Mutations in an antibody Fv modelled against a DUF1883 domain-containing protein

An arginine on a strand of the target, a DUF1883 domain-containing protein, lay at the centre of the site, contacted by both chains of the antibody Fv. All structures and effects described here were model-based predictions, and none was tested experimentally.

Target sequence: MSNFIHSREFLSAGDIVIVECDHQCNVRVMDDANFQDYRRGGQHRYYGGFYQRLPARIAIPHDGYWNTTIDLGGGRANIRYNIGYLKNRAA

Starting Fv, numbered sequentially along each chain: VH: QVQLVESGGGLIQPGGSLRLSCAVSGFTFDNYANTWVRQAPGKGLEWVSVIIFGSVIRYADSVVGRFTISRDNSKNTLYLQMNSLRAEDTAVYYCASVEAENIEGGSRVYWGQGTLVTVSS VL: DIQMTQSPSTLSASVGDRVTITCRASQSIFYGVAWYQQKPGKAPKLLIYDADRLSSGVPSRFSGSGSGTEFTLTISSLQPDDFATYYCQQYVNLLQWTFGQGTKVDIK

Structure prediction before any mutation:
């Protein structure tokens, strides 16, 4: 149905998702419930959006499992990418 | 246009307290990391504290336990409550802000003009 | 922590000189690097953001470049107004900004 790259990671409030991609793309960071809606093509809430210039930098607002996706808006291309995290230490 | 204006600085004795304010216009707090940065006389810039999303807060080790960052969205104002002040807290204090996400042309950093805090006997 | 190490600490230059200031990050980062000019008694003035984007109203003789661990600020032809202290900064980690130690550019 949809072509997208996906990574799921437990992140703490204030952690930073860093997404690298050699192509302009949509980058979305969402909780599990919104990711299920994303997969089904439904309405969903997310952080991020369309990035013409990478890397994307997206801050995490609260603890939990977060889903990061990369997609080309229905387009297809061979892309080089990386999904990384700057994790803060609990104070 | 974006504008940040600090106030509340002054002369205080060691052990005293001050509250700094930063009045913000031209954006709302919701999607910004809002920070305090200070500069001691003749020294470089030192990050002090940040608040993002209204609830994610961090402090530099040098101030943790003594300083409290907060914001009032209805007044579009950032605060720094400084307690148990020490001579080494003497500095010009700046507020500065950047968007939490770098969509749309990247993330500009906005700065105020600063307010002087002097801690001495 | 992402540490930013700036060099040189001071330099002397004449009007018309090309000046390059380097900032090294302790780990690989992308964008989220700013350069500031500061004159005595004034707030830092943003010159460059996101490593290579010129801030509004900044003369085109200023430019930024770099990625990974090395970032540079270049002044192509130094002007009298450019004698100041310059700082680099990372804001890739929004929860802990870090600054270079500064480079003072003095008249020769």
């Amino acid at each position: 149905m949809s072509n997208f790259i996906h990574s799921r990671e437990f992140l703490s409030a204030g952690d930073i998702v860093i997404v690298e991609c050699d192509h302009q793309c949509n980058v979305r960071v969402m909780d599990d419930a919104n990711f299920q809606d994303y997969r089904r093509g439904g309405q969903h809430r997310y952080y991020g959006g369309f990035y013409q210039r990478l890397p994307a930098r997206i801050a995490i607002p609260h603890d939990g499992y977060w889903n990061t996706t990369i997609d080309l808006g229905g387009g297809r291309a061979n892309i080089r990418y990386n999904i990384g995290y700057l994790k803060n230490r609990a104070a | 246009q974006v504008q940040l204006v600090e106030s509340g600085g002054g002369l205080i004795q060691p052990g005293g307290s001050l509250r700094l304010s930063c009045a913000v216009s031209g954006f709302t707090f919701d999607n910004y990391a809002n920070t305090w940065v200070r500069q001691a006389p003749g020294k470089g810039l030192e990050w002090v504290s940040v608040i993002i999303f209204g609830s994610v807060i961090r402090y530099a080790d040098s101030v943790v336990g003594r300083f409290t960052i907060s914001r009032d969205n209805s007044k579009n104002t950032l605060y720094l409550q400084m307690n148990s002040l020490r001579a080494e807290d003497t500095a010009v204090y700046y507020c500065a802000s950047v968007e939490a996400e770098n969509i749309e042309g990247g993330s500009r950093v906005y700065w105020g003009q600063g307010t002087l805090v002097t801690v001495s006997s | 922590d992402i540490q930013m190490t700036q060099s040189p600490s001071t330099l002397s230059a004449s009007v018309g000189d090309r000046v390059t200031i380097t900032c090294r990050a302790s780990q690989s980062i992308f964008y989220g690097v700013a350069w500031y000019q500061q004159k005595p008694g004034k707030a830092p003035k943003l010159l460059i953001y996101d490593a290579d984007r010129l801030s509004s109203g900044v003369p085109s003789r200023f430019s930024g470049s770099g990625s990974g661990t090395e970032f540079t600020l270049t002044i192509s032809s130094l002007q009298p107004d450019d004698f100041a202290t310059y700082y680099c900064q990372q804001y890739v980690n929004l929860l802990q900004w870090t600054f270079g130690q500064g480079t003072k550019v003095d008249i020769k």

That residue, target Arg57, was hydrogen-bonded to the CDR-H3 loop, while CDR-H2 lay over target Ala59 to Pro61 and CDR-L1 over target Arg53 to Pro55. Each mutant was made from, and compared with, the best design so far, called the incumbent.

Heavy-chain F53L replaced a CDR-H2 phenylalanine that rested against target Ala59, Ile60 and Pro61. With leucine in place, the Fv was predicted to bind far worse, and the starting design remained the incumbent. The mutant could not be placed reliably on the target. Leucine is also hydrophobic, so the shape of the flat ring probably mattered.

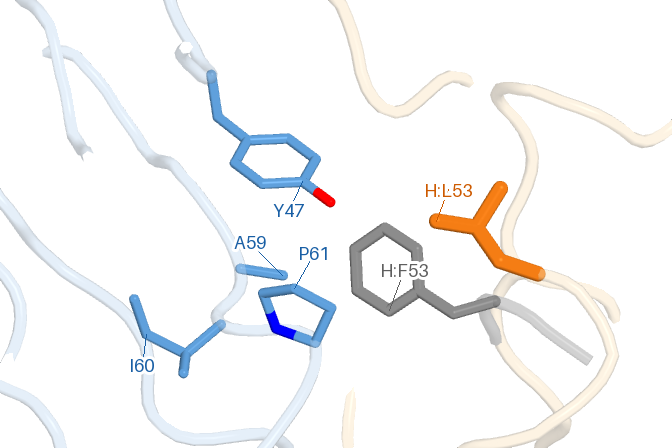
Heavy-chain F53L is overlaid on the earlier pose, with the old side chain gray, the new one orange and target Tyr47, Ala59, Ile60 and Pro61 blue. Dashes in these pictures mark polar contacts in a single prediction; the text counts only contacts that most of the models share.

Heavy-chain I103Q exchanged a CDR-H3 isoleucine lying against target Tyr51 for a polar amide. The mutant was predicted to outperform the incumbent and took its place. Glutamine made no persistent target contact at this stage, so the contacts did not explain the gain, although a polar side chain may have suited a partly exposed loop position.

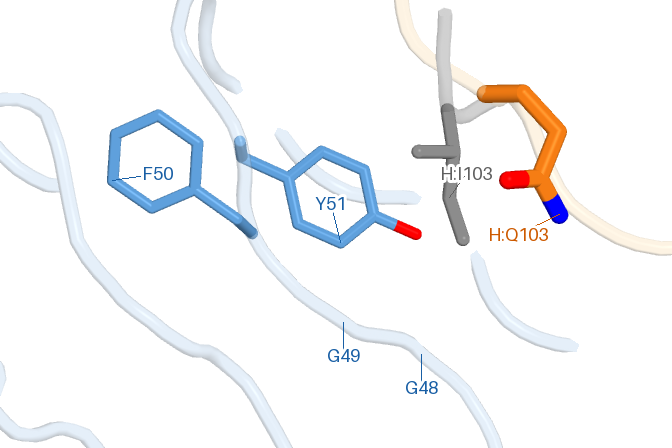
Heavy-chain I103Q is shown with target Gly48, Gly49, Phe50 and Tyr51.

Heavy-chain V56I+E104G enlarged a CDR-H2 valine touching target Ala13 and removed a CDR-H3 side chain touching target Gln52. The pair appeared inconsequential for predicted binding and was not kept. Isoleucine additionally reached target Gly14 and Pro61, whereas glycine only grazed the surface. Several CDR-H3 hydrogen bonds to target Arg57 disappeared as light-chain Asp50 formed a salt bridge to it, so gains and losses may have cancelled.

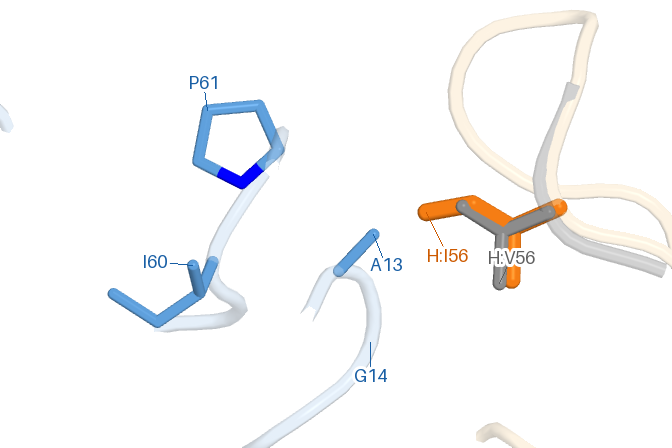
Heavy-chain V56I is shown with target Ala13, Gly14, Ile60 and Pro61.

Heavy-chain F53I put a beta-branched side chain where the ring met target Ala59, Ile60 and Pro61. Following this mutation, the complex was predicted to be far less stable, and the incumbent stood. No dependable binding geometry emerged, suggesting that isoleucine, like leucine, could not reproduce the fit of the ring.

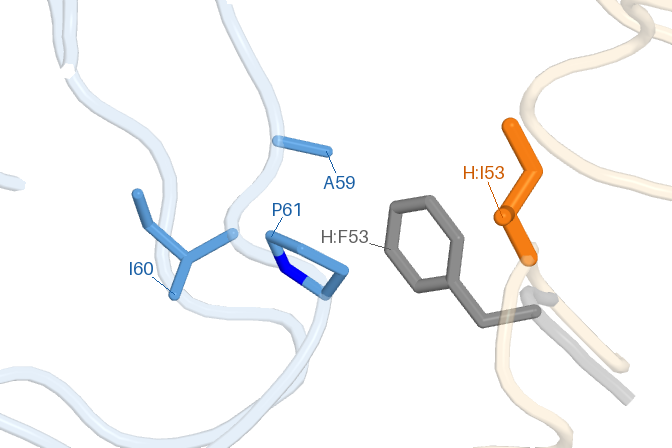
Heavy-chain F53I is overlaid on the earlier pose beside target Ala59, Ile60 and Pro61.

Light-chain F30K+L94W changed a CDR-L1 ring contacting target Glu20 and Pro55 and a CDR-L3 leucine contacting target Ile16 and Arg57. Relative to the incumbent, the mutant was a far poorer predicted binder and was discarded. Its position on the target was uncertain. Lysine may have forfeited packing against the proline, or tryptophan may have been too bulky, but the effects were not separated.

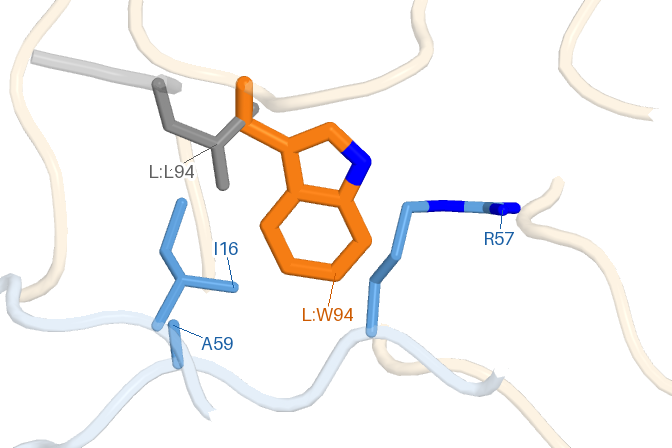
Light-chain L94W is shown with target Ile16, Arg57 and Ala59.

Heavy-chain E101K reversed the charge of a CDR-H3 glutamate that hydrogen-bonded to the backbone of target Gly48 and touched target Ile58. In short, the prediction was far worse, and glutamate stayed. The mutant had no well-defined bound arrangement. A lysine side chain cannot accept a hydrogen bond as a carboxylate does, and its charge may also have been unwelcome near target Arg57.

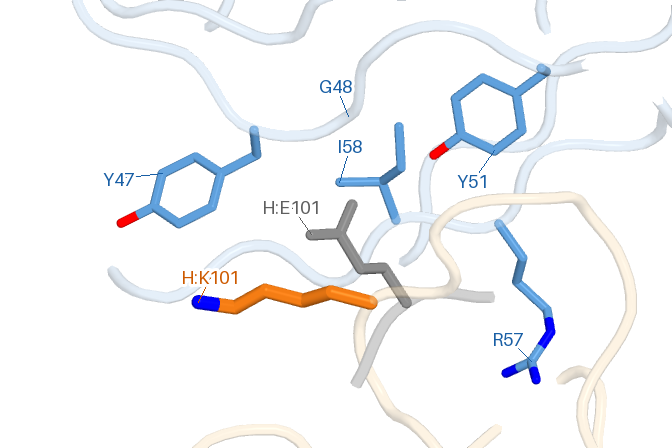
Heavy-chain E101K is shown with target Tyr47, Gly48, Tyr51, Arg57 and Ile58.

Light-chain G32F added a ring at a CDR-L1 glycine that had no lasting target contact. With phenylalanine in place, the Fv was predicted to bind far better and became the incumbent. The ring settled against target Pro55 and Arg57. Light-chain Tyr31 gained a hydrogen bond to the backbone of that proline, and light-chain Tyr91 a backbone hydrogen bond to the arginine. The ring probably filled vacant space and steadied its neighbours.

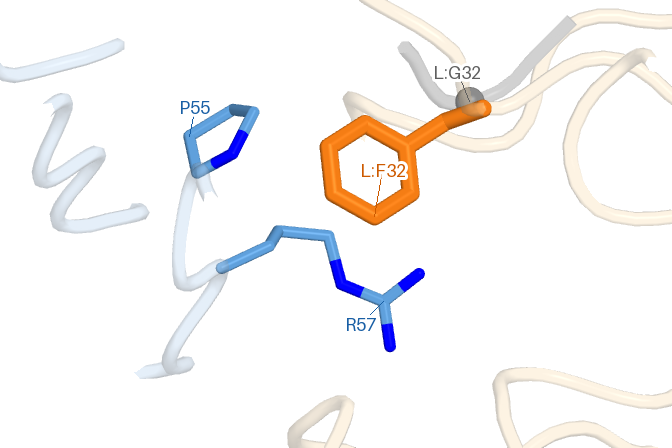
Light-chain G32F is shown with target Pro55 and Arg57.

Heavy-chain F53S + light-chain F32V replaced both the ring on target Ala59 to Pro61 and the new ring on target Pro55 and Arg57. The mutant was predicted to underperform the incumbent by a wide margin and was dropped. Serine held no consistent contact, valine merely brushed target Arg57, and the light-chain Tyr91 hydrogen bond was lost. Reduced packing at either site could have contributed.

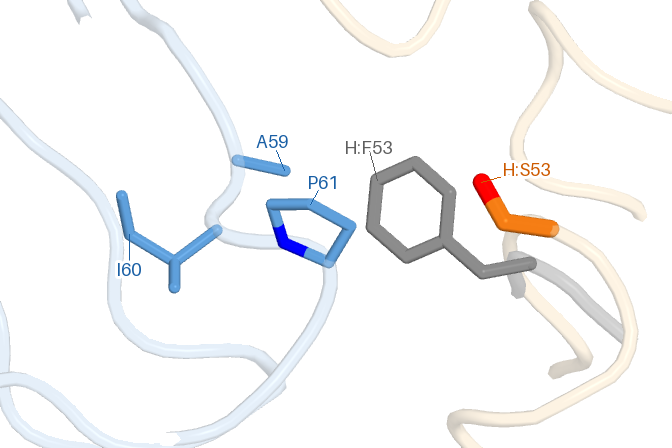
Heavy-chain F53S is shown with target Ala59, Ile60 and Pro61.

Light-chain F30Y added a hydroxyl to the ring lying against target Ile18, Glu20 and Pro55. The mutation appeared to have little effect on modelled binding and was not carried forward. Tyrosine touched the same residues, suggesting that the shared ring did the work and the hydroxyl added little.

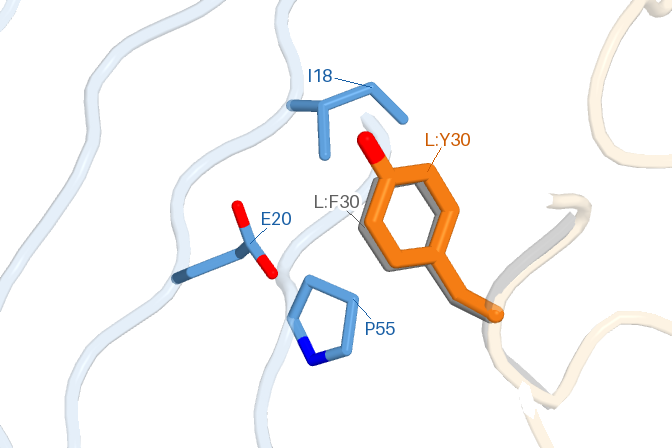
Light-chain F30Y is shown with target Ile18, Glu20 and Pro55.

Heavy-chain F53V + light-chain Y91R altered the ring on target Ala59 to Pro61 and the CDR-L3 tyrosine whose backbone bonded to target Arg57. Following these mutations, the computed complex was less stable, and neither was kept. Valine reached only target Pro61, while the new arginine preserved the backbone bond. Lost packing was a plausible cause, though added positive charge near target Arg57 could not be excluded.

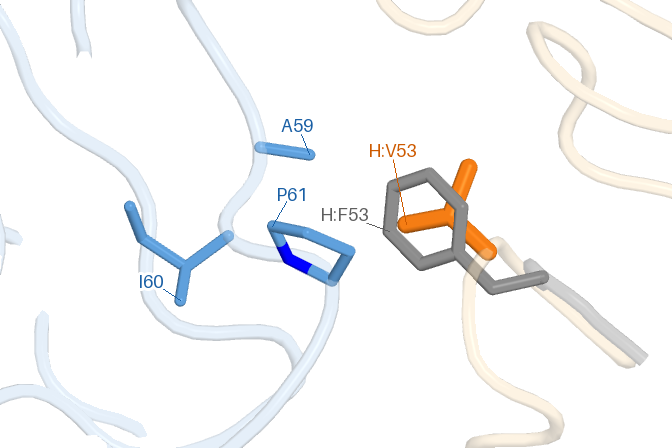
Heavy-chain F53V is shown with target Ala59, Ile60 and Pro61.

Heavy-chain R58G + light-chain L94P replaced a CDR-H2 arginine hydrogen-bonded to the backbone of target Arg89 and the leucine against target Ile16 and Arg57. Relative to the incumbent, this made a poorer predicted binder, which was set aside. Glycine lost the bond, whereas proline retained the leucine's partners. Heavy-chain Glu99 and Asn102 also lost hydrogen bonds around target Arg57, perhaps because altered backbone flexibility shifted the loops.

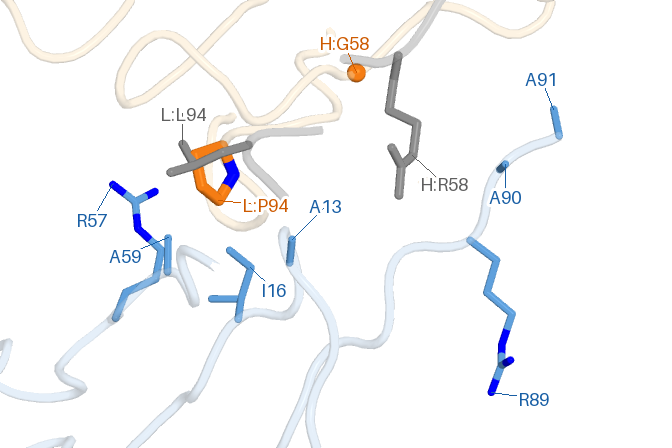
Heavy-chain R58G + light-chain L94P is shown with target Ala13, Ile16, Arg57, Ala59 and Arg89 to Ala91.

Heavy-chain F53W + light-chain N93G enlarged the ring on target Ala59 to Pro61 and removed a CDR-L3 amide hydrogen-bonded to target Asn88. In a word, the predicted result was worse, and the incumbent remained. Tryptophan kept the ring's contacts, but glycine only skimmed target Ile16 and Leu86, and heavy-chain Glu99 and Asn102 lost hydrogen bonds to target Arg57. Either the extra bulk or the missing amide could have been responsible.

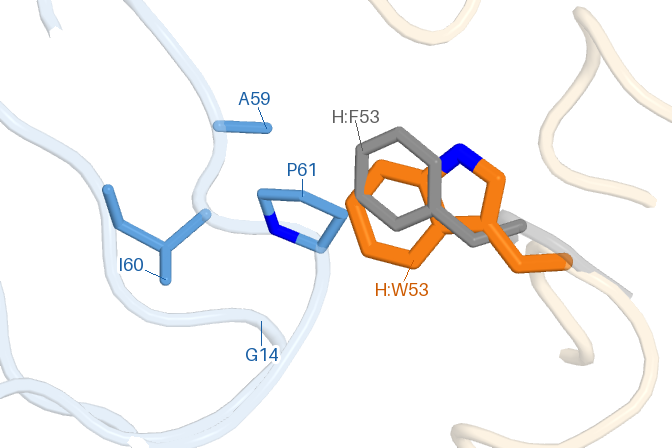
Heavy-chain F53W is shown with target Gly14, Ala59, Ile60 and Pro61.

Heavy-chain R58L+N102D changed the arginine bonded to the backbone of target Arg89 and a CDR-H3 asparagine bonded to the backbone of target Pro55 and Arg57. With both in place, the Fv was expected to bind about as well as before, and they were not adopted. Leucine leaned on target Arg89, while aspartate made only glancing contact with target Tyr51. Heavy-chain Ile57 gained packing and a backbone-to-backbone hydrogen bond with target Ala91, which may have offset the CDR-H3 losses.

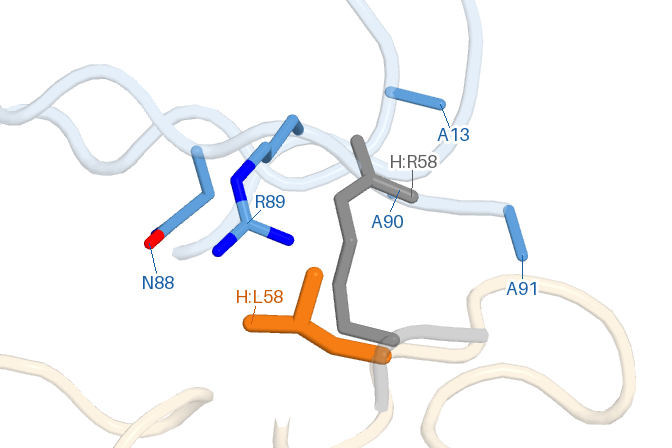
Heavy-chain R58L is shown with target Ala13 and Asn88 to Ala91.

Light-chain L94Q placed an amide where leucine touched target Ile16 and Arg57. The mutant was predicted to underperform the incumbent and was not retained. Glutamine still met target Arg57 but no longer reached target Ile16, consistent with leucine being better suited to this partly hydrophobic spot.

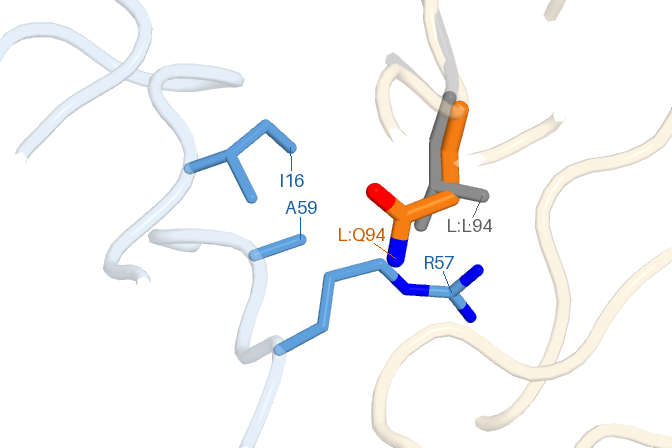
Light-chain L94Q is shown with target Ile16, Arg57 and Ala59.

Heavy-chain V56T swapped a methyl group for a hydroxyl on the side chain touching target Ala13. It appeared neutral for predicted binding, and valine was kept. Threonine made the same contact, suggesting that this modest interaction tolerated some polarity.

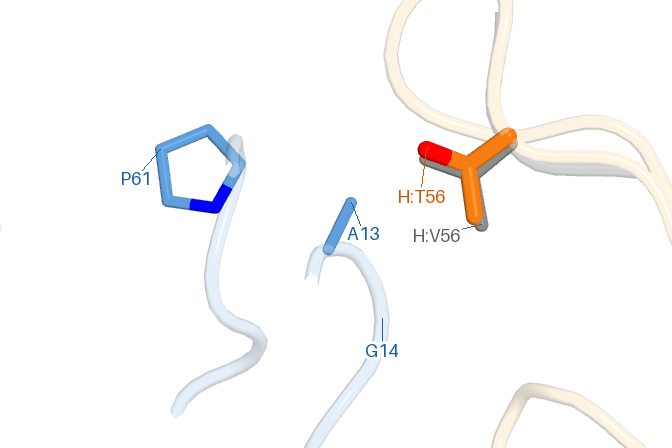
Heavy-chain V56T is shown with target Ala13, Gly14 and Pro61.

Light-chain R53S+V92L replaced a CDR-L2 arginine lying close to target Arg53 and lengthened a CDR-L3 valine touching target Leu86. Following these mutations, the complex was predicted to be more stable, and the mutant became the incumbent. Serine scarcely met target Arg53, while leucine spanned target Ile18 and Leu86. Light-chain Asn93 also reached target Leu86, although light-chain Leu94 lost contact with target Ile16. Relief of charge repulsion and broader hydrophobic packing were both plausible reasons, and neither was isolated.

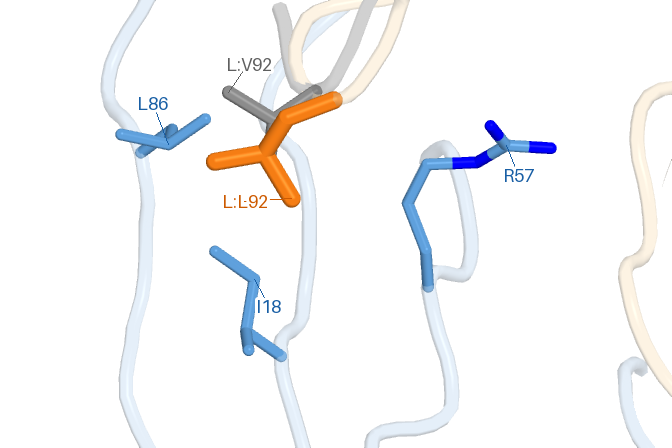
Light-chain V92L is shown with target Ile18, Arg57 and Leu86.

The best design overall carried heavy-chain I103Q and light-chain G32F+R53S+V92L. It was predicted to bind far better than the starting Fv, with a confidently modelled interface. In this complex, heavy-chain Gln103 hydrogen-bonded to target Tyr51 and the backbone of target Gly48, contacts not evident when it was introduced.

Final sequence: VH: QVQLVESGGGLIQPGGSLRLSCAVSGFTFDNYANTWVRQAPGKGLEWVSVIIFGSVIRYADSVVGRFTISRDNSKNTLYLQMNSLRAEDTAVYYCASVEAENQEGGSRVYWGQGTLVTVSS VL: DIQMTQSPSTLSASVGDRVTITCRASQSIFYFVAWYQQKPGKAPKLLIYDADSLSSGVPSRFSGSGSGTEFTLTISSLQPDDFATYYCQQYLNLLQWTFGQGTKVDIK

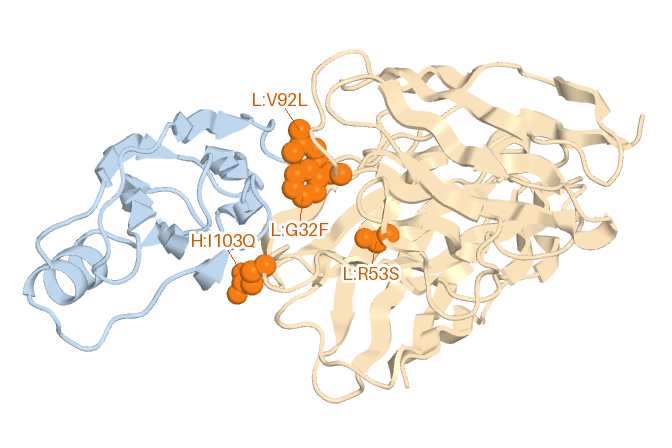
The whole final complex is shown with the target pale blue, the Fv pale orange and the side chains that differ from the start as orange spheres.

Taken together, the predictions favored aromatic rings against the site's prolines: phenylalanine at heavy-chain position 53 on target Ala59 to Pro61, phenylalanine at light-chain position 32 on target Arg57 beside Pro55, and phenylalanine or tyrosine at light-chain position 30. They also favored glutamate at heavy-chain position 101, glutamine at heavy-chain position 103 and leucine at light-chain position 94. Light-chain Leu92 and a small, neutral light-chain Ser53 were favored as a pair. Light-chain Tyr31 and Asp52 engaged target Arg53 but were never varied, while heavy-chain position 56 tolerated conservative changes.

The predictions argued against aliphatic replacements for heavy-chain Phe53, lysine at heavy-chain position 101 and glutamine at light-chain position 94. More tentatively, they favored keeping positive charge on the binder away from target Arg53 and Arg57.